# Minibinder design against an Actinomycetes cupin type-2 domain-containing protein

The starting design was a 69-residue minibinder that the modelling could not place reliably on its target, a cupin type-2 domain-containing protein from Actinomycetes.

Target sequence: MADIGSVLTFRNGHRVTLVDRGADARGAYLRLEHVLPHIGREAGPHWHPEISETWTIRTGRVRFRVDGEDIVAGPGDTVTAPPRAVHEFWNEANDTVMDHVIRPPLQHWEMFEFWSGLDNANKTTASKLPRNPLALGLLWEYQDGYLAGPPALLQRLIFGGLAGLARRTGYARRLLISVSA

Starting design: RRRRRRRRDRDRDYSYEFNERAFLRRLARALRRLGGSSSLFDIVVAVLRAMFGLDDDDDFEALARFFLS

The predicted pose of the binder on its target:
């Protein structure tokens, strides 16, 4: 279990800090802070069966689209994507800093750990997409999420199949050893 | 002019509907671009692009980040 204050880095300068984790009256939560260094799309349209996400902008500017509604958020603004809401967002300022609360946490911190490990081992494209489809399937398993559009069943067959193959071939074990630094 | 307008407009007008016939057409187009010596990775990327109606010029990098937002 990672300590509060742990920082994950990506080669493009994106940083993810574990600010807090715990439980309150609304249940378990994970609180992160992101530094988004570059203007551009940060997430394409997707949804989570279970996770609710809330972002609060501390500095900078982010444009969200949540279930088709555009929301431009600046310092102090808060945006929530409840479970199953299709959302996407774009960073509109260099070095945007935003708070990110995930409820329930599921494996979202472990997802960022694995993703950061892949990126720092040069196993991702410039867009942070895993170069090896087996790794893409393993990364997908960490998240409670689907791309908007294609049926969830089709996505489970593709990504779940890749993850299963990664395990059956021994690739998953070898990859975990190589990115656990 | 139409091409430039469509890149940004496509991102903003991104459809969440899934049409199987359109998917198969886009997939066939993408596979023709790859040629016969393409890797498994190239094929998987082509499938993802076809599923979402993305051209090679589209911001596929931002789409990849949806897993991790």
């Amino acid at each position: 279990m990672a300590d509060i204050g742990s920082v994950l880095t990506f080669r493009n300068g994106h940083r993810v800090t574990l600010v807090d984790r715990g439980a309150d009256a609304r249940g378990a939560y994970l609180r992160l802070e992101h530094v988004l260094p570059h203007i551009g799309r940060e997430a394409g349209p997707h949804w989570h069966p279970e996770i609710s996400e809330t972002w609060t902008i501390r500095t900078g500017r982010v444009r969200f689209r949540v279930d088709g509604e555009d929301i431009v958020a600046g310092p102090g603004d808060t945006v929530t994507a409840p479970p199953r809401a299709v959302h996407e967002f774009w960073n509109e300022a260099n070095d945007t800093v935003m708070d990110h609360v995930i409820r329930p946490p599921l494996q979202h911190w472990e997802m960022f750990e694995f993703w950061s490990g892949l990126d720092n081992a040069n196993k991702t494209t410039a867009s942070k997409l895993p170069r090896n489809p087996l790794a893409l399937g393993l990364l997908w398993e960490y998240q409670d999420g689907y791309l908007a559009g294609p049926p969830a069943l089709l996505q489970r067959l593709i990504f779940g199949g890749l993850a299963g193959l990664a395990r059956r071939t021994g690739y998953a074990r070898r990859l975990l050893i190589s990115v656990s630094a | 002019r139409r091409r430039r307008r469509r890149r940004r407009d496509r991102d903003r007008d991104y459809s969440y509907e899934f049409n199987e016939r359109a998917f198969l057409r886009r997939l066939a187009r993408a596979l023709r671009r790859l040629g016969g010596s393409s890797s498994l990775f190239d094929i998987v990327v082509a499938v993802l692009r076809a599923m979402f109606g993305l051209d090679d010029d589209d911001d596929f990098e931002a789409l990849a980040r949806f897993f991790l937002s």

All structures and binding outcomes here were computed, and none was measured. Each mutant was compared with the incumbent, the best design up to that point.

1. E61->I, in the binder's fourth helix, was predicted to be neutral. The isoleucine lay against target S127, but trading a charge for this hydrophobic contact brought no evident benefit, and the starting design stayed.

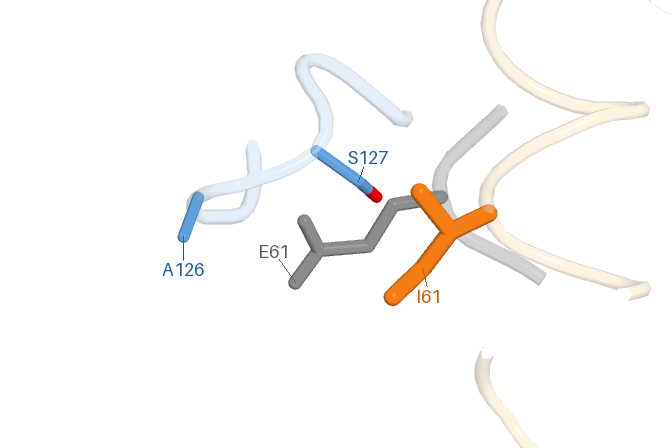
E61->I near target A126 and S127, with the old side chain gray, the new one orange and target residues blue. The close-ups each come from a single predicted structure, whose polar contacts are dashed; the text goes by what most predictions agree on, which may be fewer bonds.

2. E61->M, A62->G and F66->I together scored level with the incumbent. Neither design had a dependable placement, so contacts could say little about these fourth-helix changes.

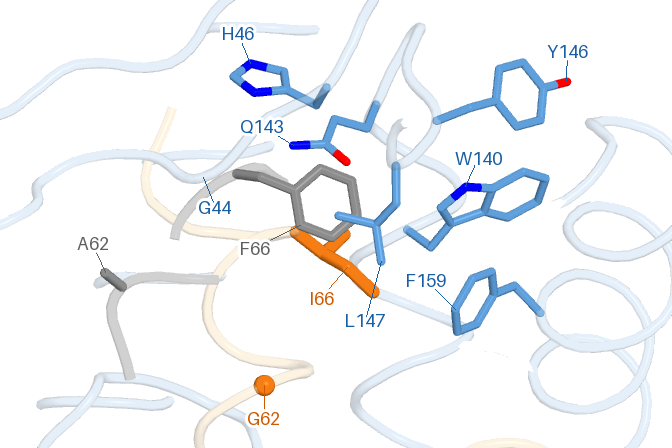
F66->I and A62->G with target residues including G44, Q143 and L147.

3. L68->R, at the end of that helix, was predicted to bind more weakly. It replaced a hydrophobic side chain with a long, positive one, but the placement remained too uncertain to show why this cost anything.

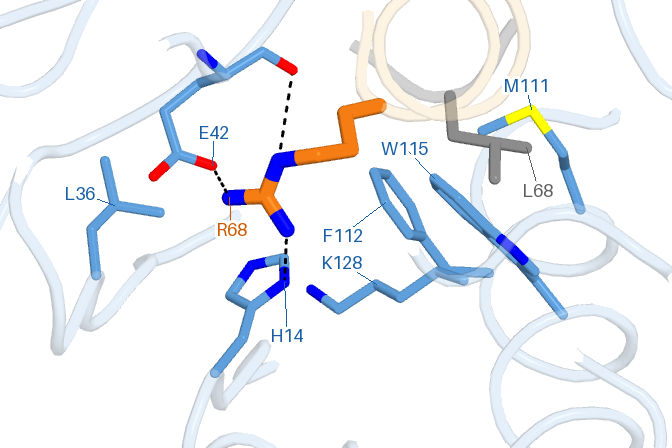
L68->R with target residues including E42, W115 and K128.

4. F41->H, in the third helix, gave a predicted gain and became the incumbent. Where the phenylalanine had no reliable position, the histidine rested against target P133. A smaller, more polar ring may suit this spot while still offering proline a flat face.

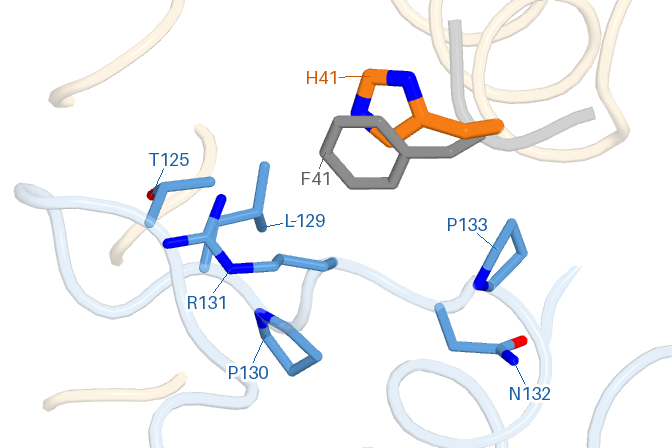
F41->H with target residues including R131, N132 and P133.

5. M51->Y, F52->L, F67->E and L68->K produced a large predicted loss. Binder M51 and F52 had covered target L147, P150, L154 and I158 between them. Binder F67 had nestled among target L136, L139, W140, Q143 and F159, and binder L68 against target W115 and K128. The mutant had no settled placement. Putting a charge in F67's largely hydrophobic pocket was a plausible cause, though no change was tested alone.

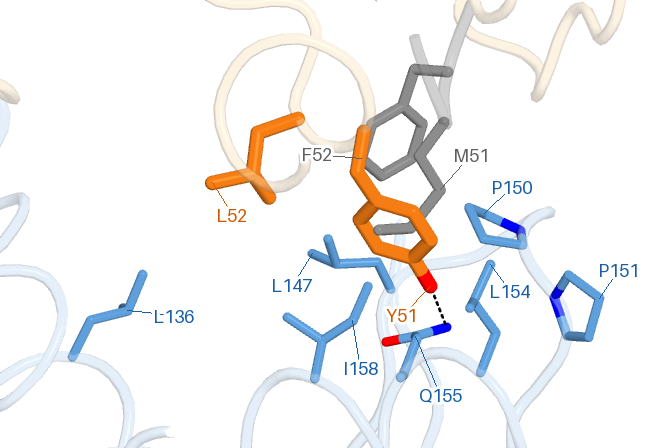
M51->Y and F52->L with target residues including L147, P150 and L154.

6. L40->Y, in the third helix, left predicted affinity about the same. The tyrosine kept the leucine's contact with target L134 and added a hydrogen bond to target N132. Shifts elsewhere, including the loss of binder S69's backbone bond to target H108, may have offset it, and L40 stayed.

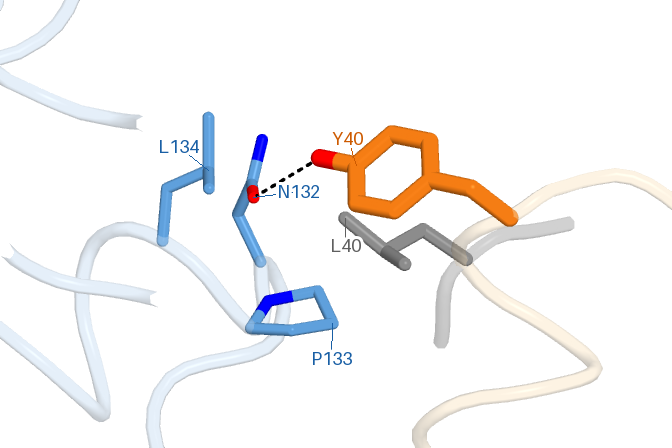
L40->Y beside target N132, P133 and L134.

7. M51->G was predicted to be deleterious. The methionine had lain across target P150, L154 and I158, and without it the binder's placement became uncertain. Glycine probably left this nonpolar patch uncovered and may also have loosened the third helix.

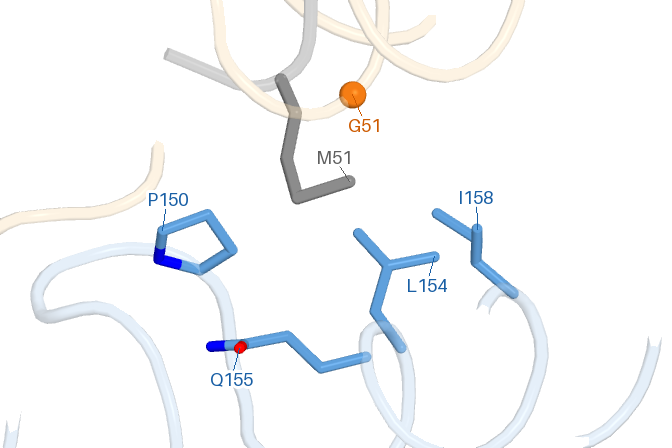
M51->G with target P150, L154, Q155 and I158.

8. E61->Q made no appreciable difference to predicted binding. The glutamine still touched target S127 but lacked the glutamate's hydrogen bond to it, suggesting that the bond contributed little.

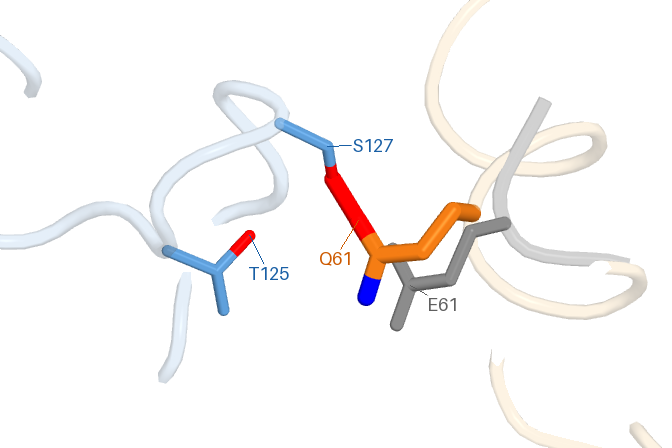
E61->Q near target T125 and S127.

9. Y14->K scored alongside the incumbent. Neither side chain at this binder loop position made lasting contact with the target, which fit the lack of effect.

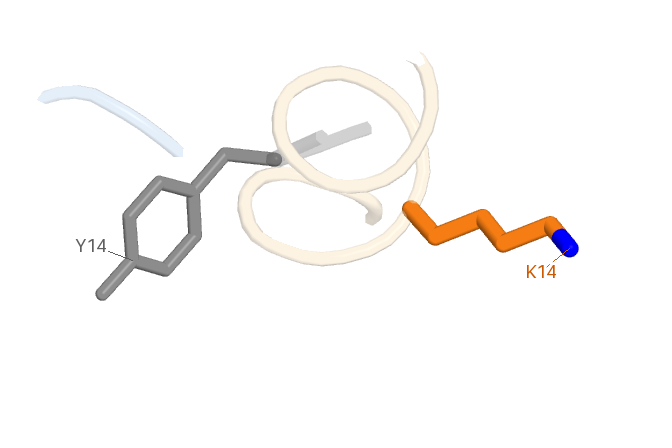
Y14->K, with the old binder laid onto the new pose and no target residue close enough to draw.

10. A62->Y was predicted to bind more tightly and was carried forward. Both residues met target R41, while binder F66 lost its contact with target Y146. The broad ring may have covered more target surface than alanine's methyl group, although it gained no new partner here.

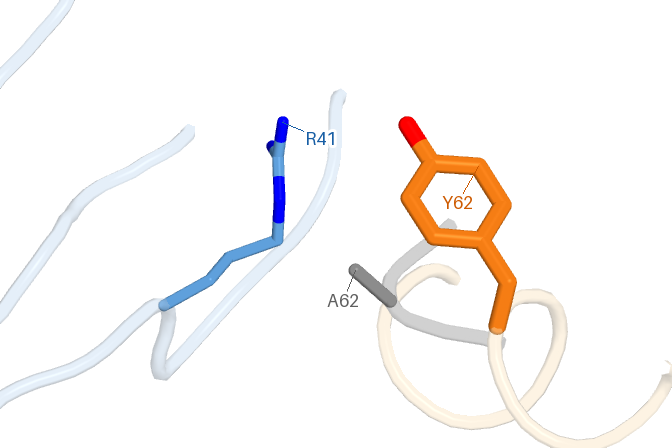
A62->Y beside target R41.

11. L63->I, R65->D, F66->Q and L68->N, all in the fourth helix, scored above the incumbent and were kept. Binder I63 reached target L129, L136 and F159, where the leucine had made no consistent contact. Binder D65 settled against target A43 and G44, which the arginine had only grazed. Binder Q66 retained the contact with target L147 and added a hydrogen bond to target Q143. Binder N68 stayed against target E42 and W115 and bonded to the E42 backbone.

Elsewhere, the backbone of binder S69 gained a hydrogen bond to target H87. The helix seemed to match both the nonpolar and polar parts of the site better, but the credit could not be divided.

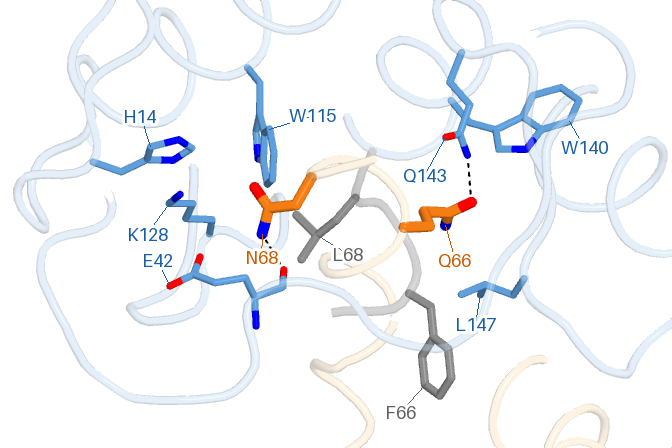
L68->N and F66->Q with target residues including E42, W115, Q143 and L147.

12. With M51->L, F52->Y and F60->L, predicted affinity was higher, and all three entered the incumbent. Binder L51 added target I158 to the methionine's contacts with target P150 and L154. Binder Y52 still covered target L147 and P150, but also reached target F159 and hydrogen-bonded to target Q155. In the loop, binder L60 only brushed target L129, which the phenylalanine had leaned on. Fuller coverage by the third helix may have outweighed that, though the changes were only tested together.

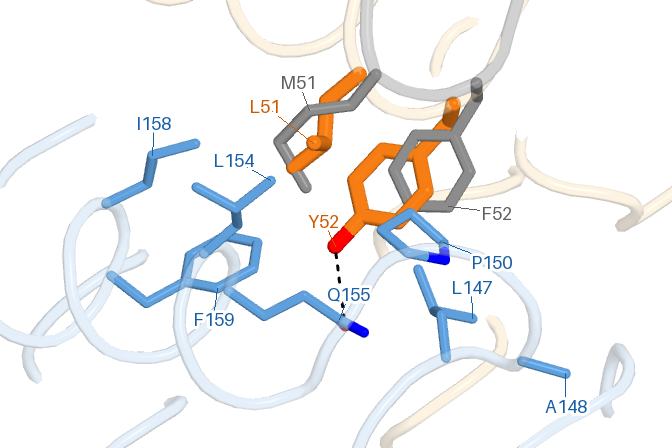
F52->Y and M51->L with target residues including P150, Q155, I158 and F159.

13. S38->A scored far below the incumbent. Neither residue made sustained target contact, so direct interactions did not explain the result. Elsewhere, binder Y52 lost contact with target F159, and the backbones of binder R12 and S69 lost hydrogen bonds to target R41 and H48, respectively. The serine hydroxyl may have steadied the loop leading into the third helix.

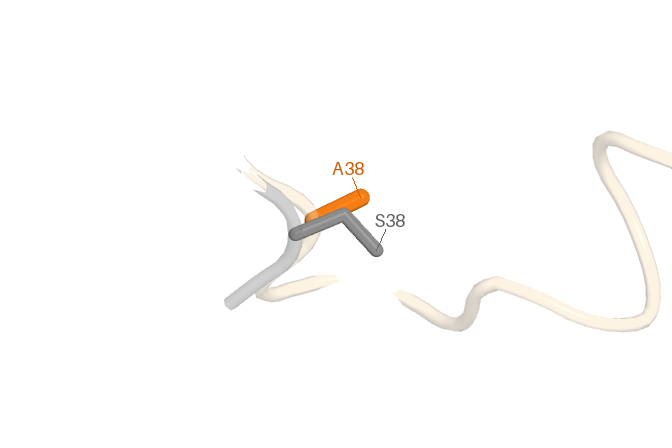
S38->A, with no target residue close enough to draw.

14. E61->R was predicted to be beneficial and was adopted. Like the glutamate, the arginine touched target S127. Nearby, binder D59 gained a hydrogen bond to S127 and binder L60 closed in on target L129, while binder D65 shifted from target G44 to E42. Isoleucine and glutamine had been neutral here in earlier backgrounds, so the positive charge may have helped to arrange the acidic binder loop just before it.

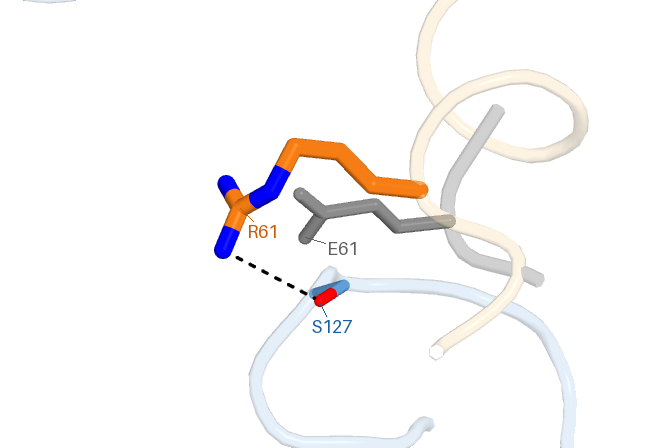
E61->R beside target S127.

15. H41->Y lowered predicted affinity, and the histidine stayed. Both rings met target P133, but the mutant lost the hydrogen bond between binder D59 and target S127. As histidine had also outscored phenylalanine, this position appeared to prefer the smaller ring.

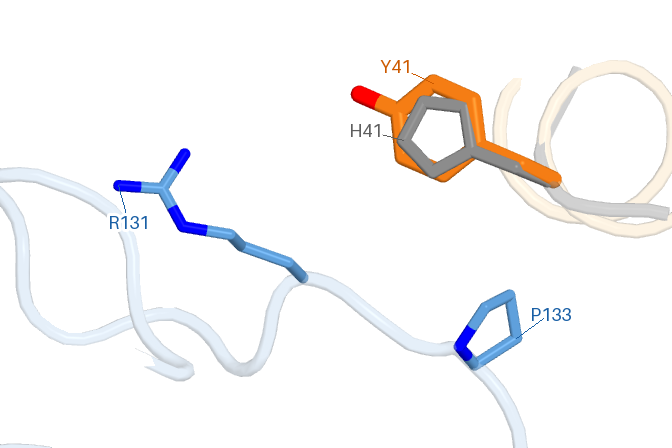
H41->Y near target R131 and P133.

The best design was mutant 14, which scored far above the start and had a confidently predicted interface.

Final design: RRRRRRRRDRDRDYSYEFNERAFLRRLARALRRLGGSSSLHDIVVAVLRALYGLDDDDDLRYIADQFNS

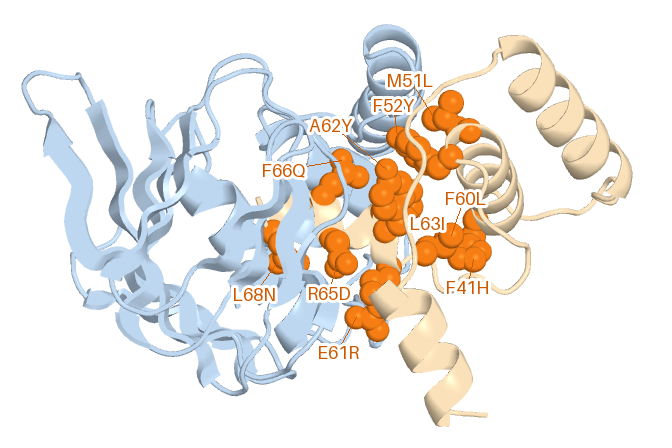
The final complex, with the target pale blue, the binder pale orange and side chains that differ from the start as orange spheres.

The predictions favored broad hydrophobic coverage of the target's helices. Binder L40, V44, V47, L48, L51, Y52 and I63 covered the surface running from target L129 and P133 to L162. Binder F67 filled the pocket lined by target M111, W115, L136, L139 and W140. At the other end of the binder, Y14, Y16 and F18 lay along target P45 and A148 to P151, and D13 formed a salt bridge with target R65.

The favored binder also had histidine at 41, arginine at 61 and tyrosine at 62, each supported by a single change. Hydrogen bonds from binder Y52, Q66 and N68 to target Q155, Q143 and the E42 backbone arrived within groups of changes, so their individual value was less certain. Binder S69 bonded to target H46, H87 and H108.

On these predictions, the things to avoid in the binder were glycine at 51, a larger ring at 41, alanine in place of S38, arginine at 68 and, more tentatively, a charge at 67.